# Substitutions in an antibody Fv against ABC-three component system middle component 6

The target is ABC-three component system middle component 6, from Brevibacillus.

Target sequence: MKLTPNKHFNVQKSLLVKTTFLINILVSEPYVKFDELYRRYIAKDSGNDFKSFILALDLLFVLGKIRYFKDNDTIGLIINETK

Starting Fv, numbered sequentially along each chain: VH: QVQLQESGPGLVAPSQSLSITCTVSGFSLTRYGVNWVRQPPGKGLEWLGMIRWNGITAYNSALKSRLSISKDNSKSQVFLKMNSLHTDDTARYYCARQSSSGIYYWGQGTTVTVSS VL: DIVLTQSPASLSASVGETVTITCRASGNIENELAWYQQKQGKSPQLLVYYAKFLADGVPSRFSGSGSGTQYSLKINSLQPDDFGSYYCQHTDLPKTFGGGTKLEIK

Predicted starting complex, target first:
């Protein structure tokens, strides 16, 4: 099947790539300071910005994969027990 | 107040095994991994391996057959074992905490001399 | 495994000078590179992570740059405290260190 690029396809692909980048970091280091995670994110791709970072984090939050720790401004990976 | 401290045997004979304990405080081993790094006298740094927060290990490819890293989360201890020692395994051995900003927190290191 | 080639192996410079140390990777490491300083008899200290971000407490006269296979550490206005050894490190698994660069006072 031919792949035809368009606005909506490119946005979905970009968000999935960005989310995958963040989850790979968190699987390796499950507790990461917010600013450190953002710095790695912004440096990964020149098209990465704060808005897209928050969208990627929101997706991970809705999927129940991350939590925010206010005391030390940290993003934590939620480790679910297998059901 | 993150601290790591290595404790090792000092002197070990060739062909024997090395065991070093890293005792950590100020963080949980269920949240952070630990690296092992050595430095022979007058030489550069060599990464030996690590154990992740979830217990998964990774090793230096050249040393993998001789290395074993384990931990006890409840005791806040990480263990390095190296078998079949040679005199060129003489080095200062460090443990250091893994984080997303690299390896910021290091122990002081412990010197191990392998001598007949 | 990624091999890191640092250059130069040693370097003499005077206080106030600017120096650049390079680190070349055997393959694309996508900014998974850190820089460390080690003073004689001390543990290594992190200077730069993810190729370009300064670690906490590191003066702004240090800077990291590069991408792909080519990376550099620049030290502006050398201070007496900057003399020692410098190492780059590939931070993905398996991790590797460069061979080091000894920076000596002229």
């Amino acid at each position: 099947m031919k792949l035809t690029p368009n606005k909506h396809f490119n946005v979905q692909k970009s968000l999935l790539v960005k989310t995958t980048f963040l989850i790979n970091i968190l699987v390796s280091e499950p507790y990461v300071k917010f600013d450190e995670l953002y710095r790695r994110y912004i440096a990964k791709d020149s098209g990465n910005d704060f808005k897209s970072f928050i969208l990627a984090l929101d997706l991970l939050f809705v999927l129940g994969k991350i939590r925010y720790f206010k005391d030390n401004d940290t993003i934590g990976l939620i480790i679910n027990e297998t059901k | 107040q993150v601290q790591l401290q290595e404790s090792g045997p000092g002197l070990v004979a060739p062909s024997q095994s090395l065991s070093i304990t890293c005792t950590v405080s100020g963080f949980s081993l269920t949240r952070y991994g630990v690296n092992w790094v050595r430095q022979p006298p007058g030489k550069g740094l060599e990464w030996l391996g690590m154990i992740r927060w979830n217990g998964i290990t990774a090793y230096n490819s050249a040393l993998k057959s001789r290395l074993s890293i384990s931990k006890d989360n409840s005791k806040s201890q990480v263990f390095l074992k190296m078998n079949s020692l040679h005199t060129d395994d003489t080095a200062r051995y460090y443990c250091a905490r893994q984080s997303s900003s690299g390896i910021y927190y290091w122990g002081q290191g412990t010197t191990v001399t392998v001598s007949s | 495994d990624i091999v890191l080639t640092q250059s130069p192996a040693s370097l003499s410079a005077s206080v106030g000078e600017t120096v650049t140390i390079t680190c070349r990777a055997s393959g694309n490491i996508e900014n998974e590179l850190a820089w460390y300083q080690q003073k004689q008899g001390k543990s290594p200290q992190l200077l730069v992570y993810y190729a370009k971000f300064l670690a906490d407490g590191v003066p702004s006269r240090f800077s990291g740059s590069g991408s792909g296979t080519q990376y550099s550490l620049k030290i502006n206005s050398l201070q007496p405290d900057d003399f020692g050894s410098y190492y780059c490190q590939h931070t993905d698994l398996p991790k590797t260190f460069g061979g080091g660069t000894k920076l000596e006072i002229k």

All structures and outcomes here are computed, and none has been measured.

## Round 1: heavy-chain R31Y + Y32L

Heavy-chain R31 and Y32, both resting against target Y31, become tyrosine and leucine. Our model estimates that this greatly diminishes binding, so the starting design remains the running best. No reliable complex emerges, leaving the cause uncertain.

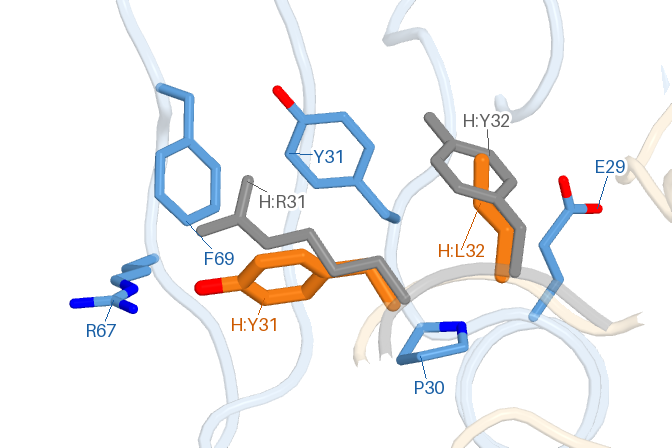
Heavy-chain R31Y + Y32L near target P30 and Y31, with old side chains gray, new ones orange and target residues blue. Throughout, dashed lines are the polar contacts of just the one model drawn; only those that persist from model to model count as bonds in the text.

## Round 2: heavy-chain W53S and light-chain E30D + F53Y

Heavy-chain W53 hydrogen-bonds to the target's V27 backbone and lies against P30 and I79. Light-chain E30 forms a salt bridge with target K44, and light-chain F53 covers target R39 and A43. According to the prediction, changing them to serine, aspartate and tyrosine makes the binder far worse at holding the target. Serine's inability to fill a tryptophan's space may contribute.

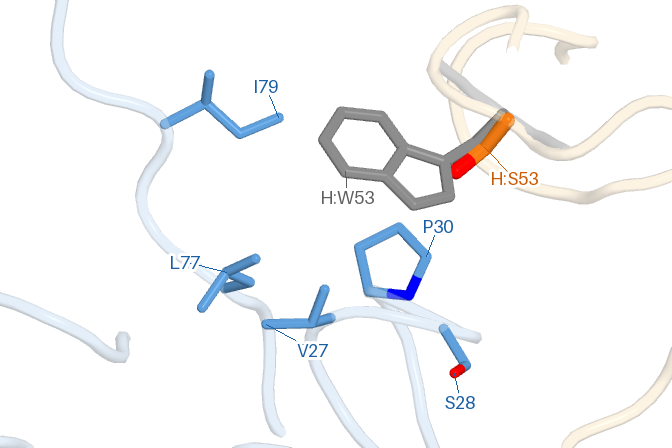
Heavy-chain W53S overlaid on the earlier pose, near target V27, P30 and I79.

## Round 3: heavy-chain S99M and light-chain F53L

Methionine replaces heavy-chain S99, which grazes target E29, and leucine replaces light-chain F53 over target R39 and A43. Upon these substitutions, the complex is predicted to form more readily, and this becomes the running best.

The methionine only brushes target E29 and E36, while the leucine adds target R40 to its contacts. Light-chain Y50 gains target F21, although light-chain E30 loses its salt bridge. Leucine may fit the helix better, but neither substitution is tested alone.

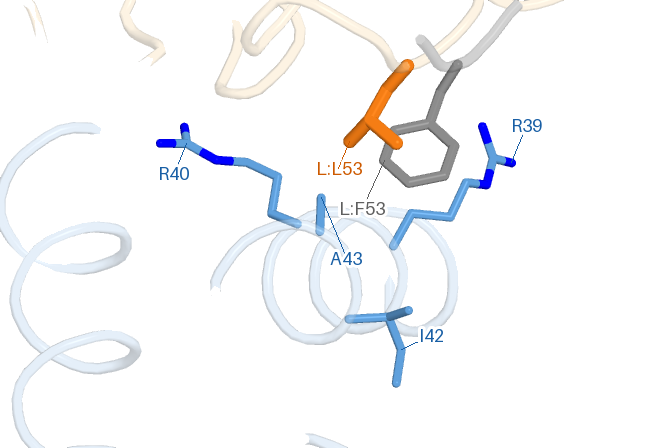
Light-chain F53L beside target R39, R40 and A43.

## Round 4: light-chain Y50P + L53T

Proline replaces light-chain Y50, which touches target F21, R40, A43 and K44, and threonine replaces the new leucine. Our model estimates much weaker binding and cannot place the variant reliably. Both smaller residues probably give up packing, and proline may also distort the loop.

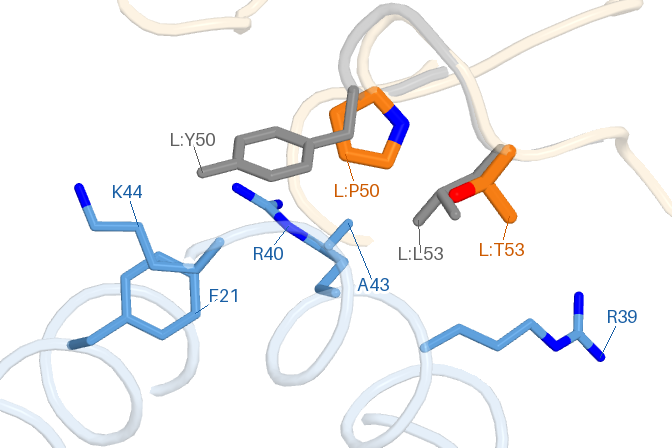
Light-chain Y50P + L53T overlaid on the earlier pose, near target R40 and A43.

## Round 5: light-chain Y49W + L54H

Light-chain Y49, a framework residue against target E36 and R40, becomes tryptophan. Light-chain L54, which scarcely reaches target R39, becomes histidine. According to the prediction, the binder holds the target better, and both substitutions carry forward.

Tryptophan keeps the same partners, and the histidine's backbone hydrogen-bonds to target R39. Meanwhile, heavy-chain S100 loses its backbone bond to target R40, and light-chain Y50 leaves target F21. The broader ring or the new bond may outweigh these losses.

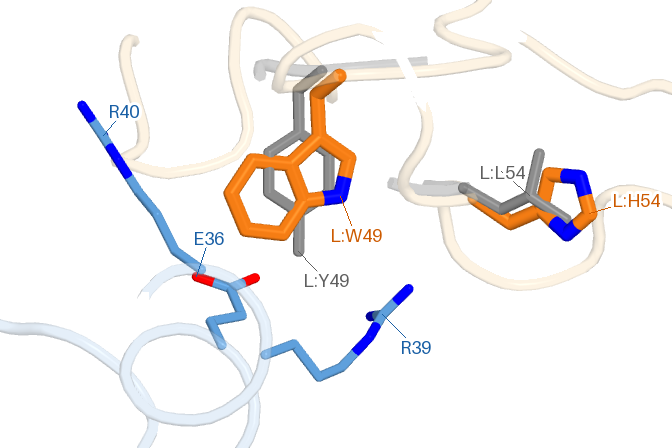
Light-chain Y49W + L54H beside target E36, R39 and R40.

## Round 6: heavy-chain W53Q + Q98R

Heavy-chain W53, on target V27, P30 and I79, becomes glutamine, and heavy-chain Q98, against target E29, becomes arginine. The complex is expected to form far less readily, with no dependable structure. Glutamine can donate a hydrogen bond but probably cannot replace the ring's packing.

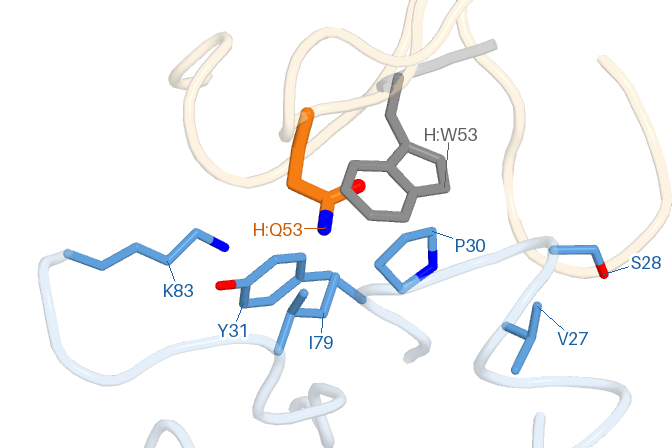
Heavy-chain W53Q beside target V27, P30 and I79.

## Round 7: heavy-chain Y32R and light-chain Y50F

Arginine replaces heavy-chain Y32, now only skimming target Y31, and phenylalanine replaces light-chain Y50 on target R40 and A43. Our model estimates essentially unchanged binding, so the round 5 design stays.

Arginine lies against target Y31 and bonds to its backbone, phenylalanine adds target K44, and heavy-chain S100 regains its bond to target R40. These extra contacts bring no clear benefit, but the light-chain tyrosine's hydroxyl appears dispensable.

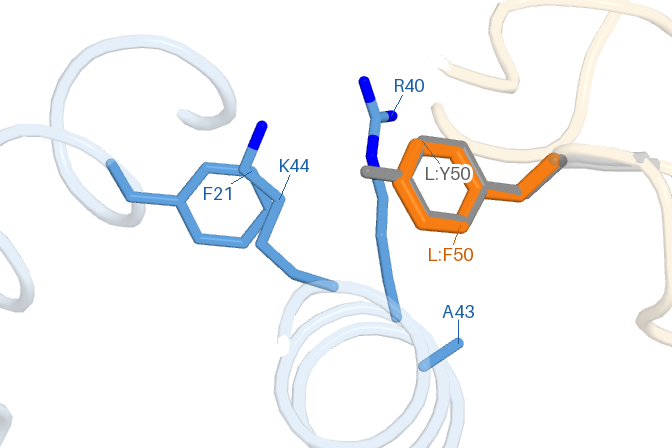
Light-chain Y50F beside target R40, A43 and K44.

## Round 8: light-chain W49R + Y50H

Light-chain W49 and Y50, together covering target E36, R40 and A43, become arginine and histidine. According to the prediction, the binder is far worse at holding the target. Its placement is uncertain, but positive charge beside target R40 is a plausible liability.

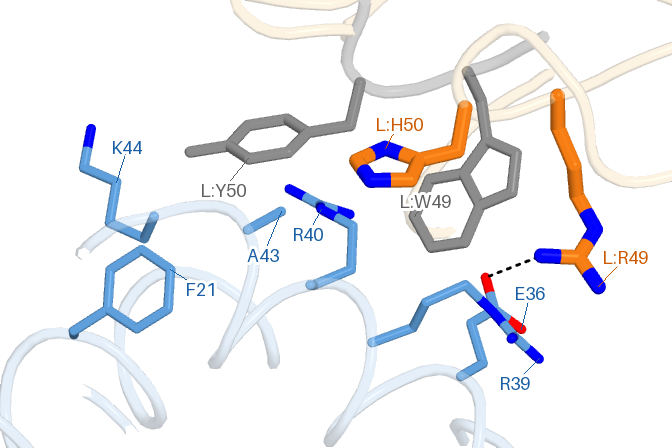
Light-chain W49R + Y50H beside target E36, R40 and A43.

## Round 9: heavy-chain Q98V + S100H and light-chain W49H

Valine replaces heavy-chain Q98 at target E29. Histidines replace heavy-chain S100, against target E29 and V32, and light-chain W49, against target E36 and R40. Upon these changes, the modelled complex forms much less readily and has no trustworthy geometry. Histidine might crowd the serine's site, though any of the three could be responsible.

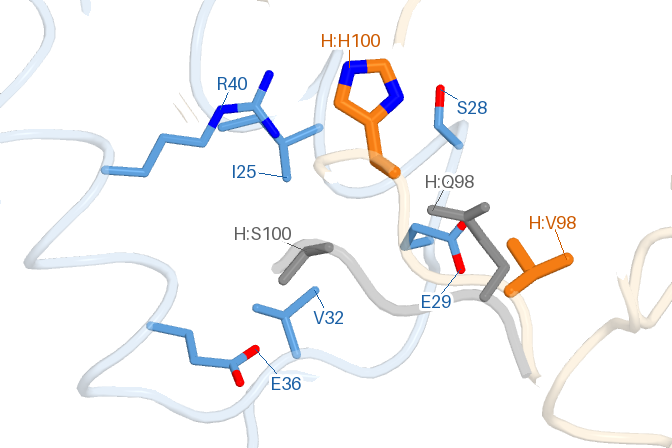
Heavy-chain Q98V + S100H overlaid on the earlier pose, near target E29 and V32.

## Round 10: heavy-chain Y32E and light-chain Y50K

Heavy-chain Y32, near target Y31, becomes glutamate, and light-chain Y50, on target R40 and A43, becomes lysine. Our model estimates sharply diminished binding. Without a reliable structure, repulsion is only an inference: glutamate would sit near target E29, and lysine near target R40 and K44.

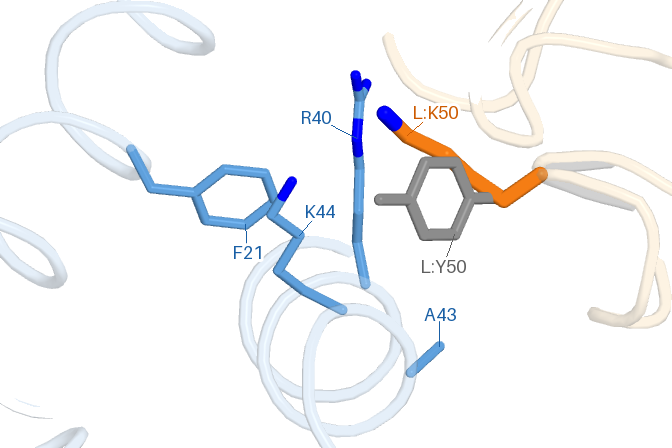
Light-chain Y50K overlaid on the earlier pose, near target R40 and K44.

## Round 11: heavy-chain R52E and light-chain W49R

Glutamate replaces heavy-chain R52, which grazes target S28, and arginine replaces light-chain W49 on target E36 and R40. The predicted hold on the target is far worse, with no clear binding mode. W49R also features in round 8, which casts suspicion on it without isolating it.

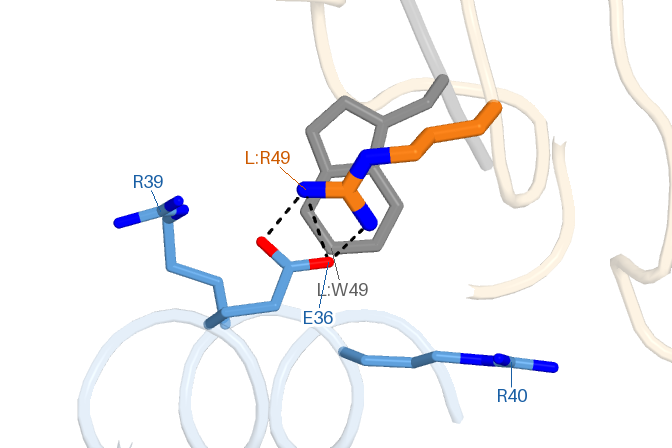
Light-chain W49R beside target E36, R39 and R40.

## Round 12: heavy-chain R31D and light-chain H54Q

Heavy-chain R31, against target Y31, becomes aspartate, and light-chain H54, whose backbone bonds to target R39, becomes glutamine. The complex is predicted to form far less readily. No dependable contacts explain this, although, as in round 1, losing arginine's packing may matter.

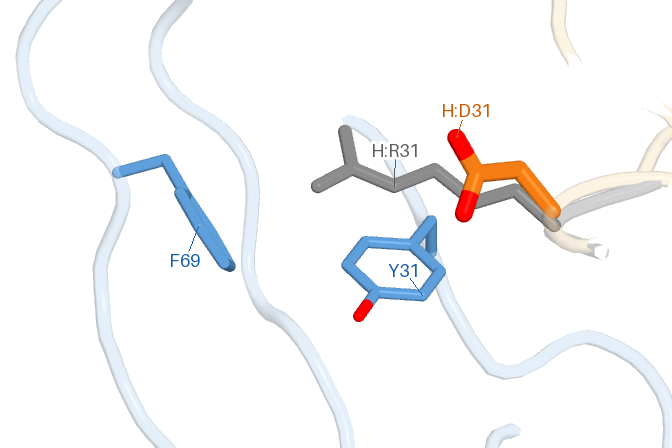
Heavy-chain R31D overlaid on the earlier pose, near target Y31 and F69.

## Round 13: heavy-chain Y32F + S100D

Heavy-chain Y32, brushing target Y31, becomes phenylalanine, and heavy-chain S100, against target E29 and V32, becomes aspartate. Our model estimates a large loss of binding and finds no convincing arrangement. Aspartate may be unwelcome near the target's acidic E29 and E36.

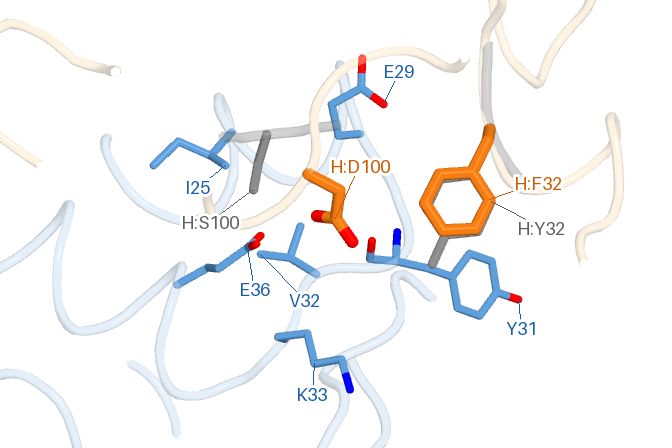
Heavy-chain Y32F + S100D overlaid on the earlier pose, near target E29, Y31 and E36.

## Round 14: light-chain W49E + Y50Q

Glutamate and glutamine replace the light-chain rings over target E36, R40 and A43. According to the prediction, the binder holds the target far less well. The new contacts are uncertain, but this charged helix seems to prefer broad rings to flexible polar groups.

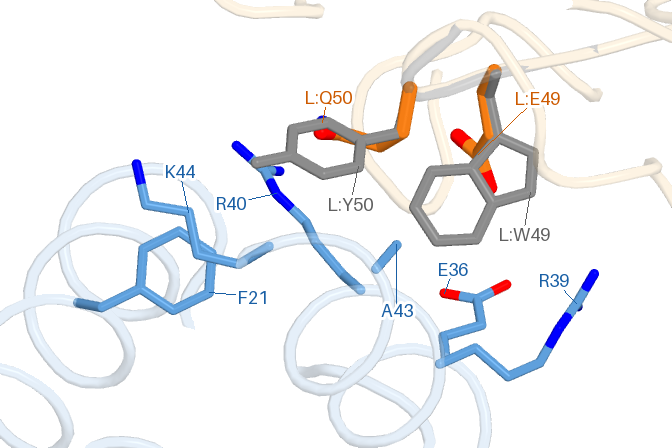
Light-chain W49E + Y50Q overlaid on the earlier pose, near target E36, R40 and A43.

## Round 15: heavy-chain S100D + S101K

Heavy-chain S100, on target E29 and V32, again becomes aspartate, while heavy-chain S101, hydrogen-bonded to target E36, becomes lysine. The computed complex forms much less readily and lacks a reliable structure. Lysine could in principle pair with E36, but the neighboring aspartate may repel that same residue.

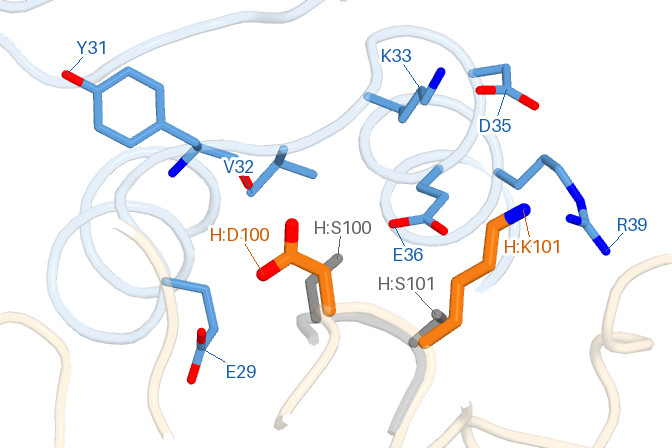
Heavy-chain S100D + S101K overlaid on the earlier pose, near target E29, V32 and E36.

## Round 16: heavy-chain W53H + Q98I and light-chain W49Y

Histidine replaces heavy-chain W53 at target V27, P30 and I79, and isoleucine replaces heavy-chain Q98 at target E29. Light-chain W49, on target E36 and R40, reverts to tyrosine. Our model estimates greatly diminished binding, without a credible placement. Earlier designs tolerate that tyrosine, so the heavy-chain substitutions are likelier causes.

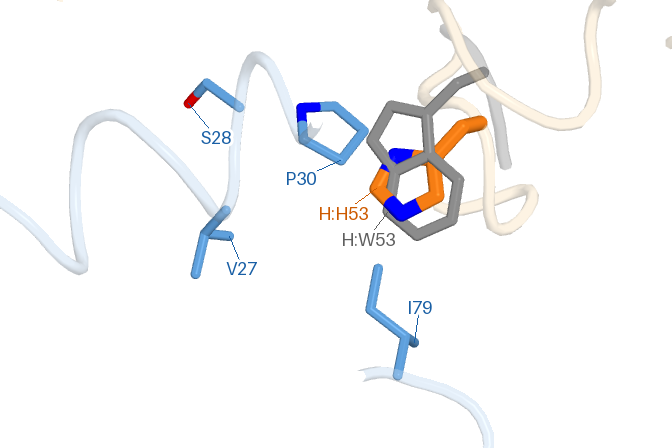
Heavy-chain W53H beside target V27, P30 and I79.

## Round 17: heavy-chain Y32R + S101Y and light-chain Y50F

The round 7 substitutions return, near target Y31 and on target R40 and A43, while tyrosine replaces heavy-chain S101, a hydrogen-bond partner of target E36. According to the prediction, the binder holds the target better than the round 5 design and becomes the running best.

The arginine bonds to the target's Y31 backbone and forms a salt bridge with E29. The tyrosine lies against target E36, and the phenylalanine covers target R40, A43 and K44. Heavy-chain R52 settles against target S28, and heavy-chain S100 recovers its bond to target R40. Only S101Y distinguishes this from round 7, so it appears to supply the gain in this background, perhaps through broader packing.

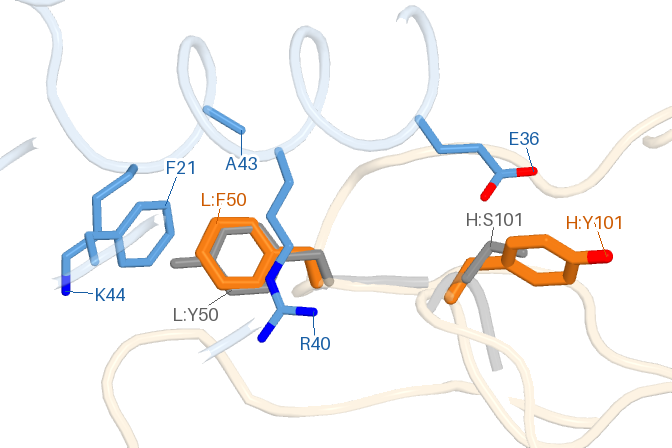
Light-chain Y50F and heavy-chain S101Y beside target E36, R40, A43 and K44.

## The final design

The round 17 design is the overall best, with far better predicted binding than the start. It carries heavy-chain Y32R + S99M + S101Y and light-chain Y49W + Y50F + F53L + L54H.

Final sequence: VH: QVQLQESGPGLVAPSQSLSITCTVSGFSLTRRGVNWVRQPPGKGLEWLGMIRWNGITAYNSALKSRLSISKDNSKSQVFLKMNSLHTDDTARYYCARQMSYGIYYWGQGTTVTVSS VL: DIVLTQSPASLSASVGETVTITCRASGNIENELAWYQQKQGKSPQLLVWFAKLHADGVPSRFSGSGSGTQYSLKINSLQPDDFGSYYCQHTDLPKTFGGGTKLEIK

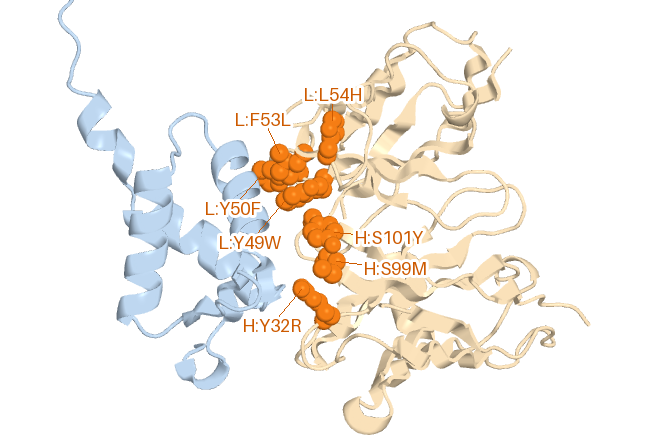
The final complex, with the target pale blue, the binder pale orange and substituted side chains as orange spheres.

## What this target wants

Along the target's E36 to K44 helix, the predictions favor aromatic and nonpolar packing from light-chain W49, F50 and L53 and heavy-chain Y101. Light-chain E30 and E32 add salt bridges to target K44 and R40.

Around target V27 to V32, they favor heavy-chain W53 for both packing and hydrogen bonding, arginines at heavy-chain 31 and 32, glutamine at 98 and a small, neutral serine at 100.

The predictions argue against shrinking heavy-chain W53, placing acids at heavy-chain 31, 32 or 100, and putting charged or smaller polar residues at light-chain 49 and 50. Because substitutions come in groups, these preferences for individual positions remain inferences.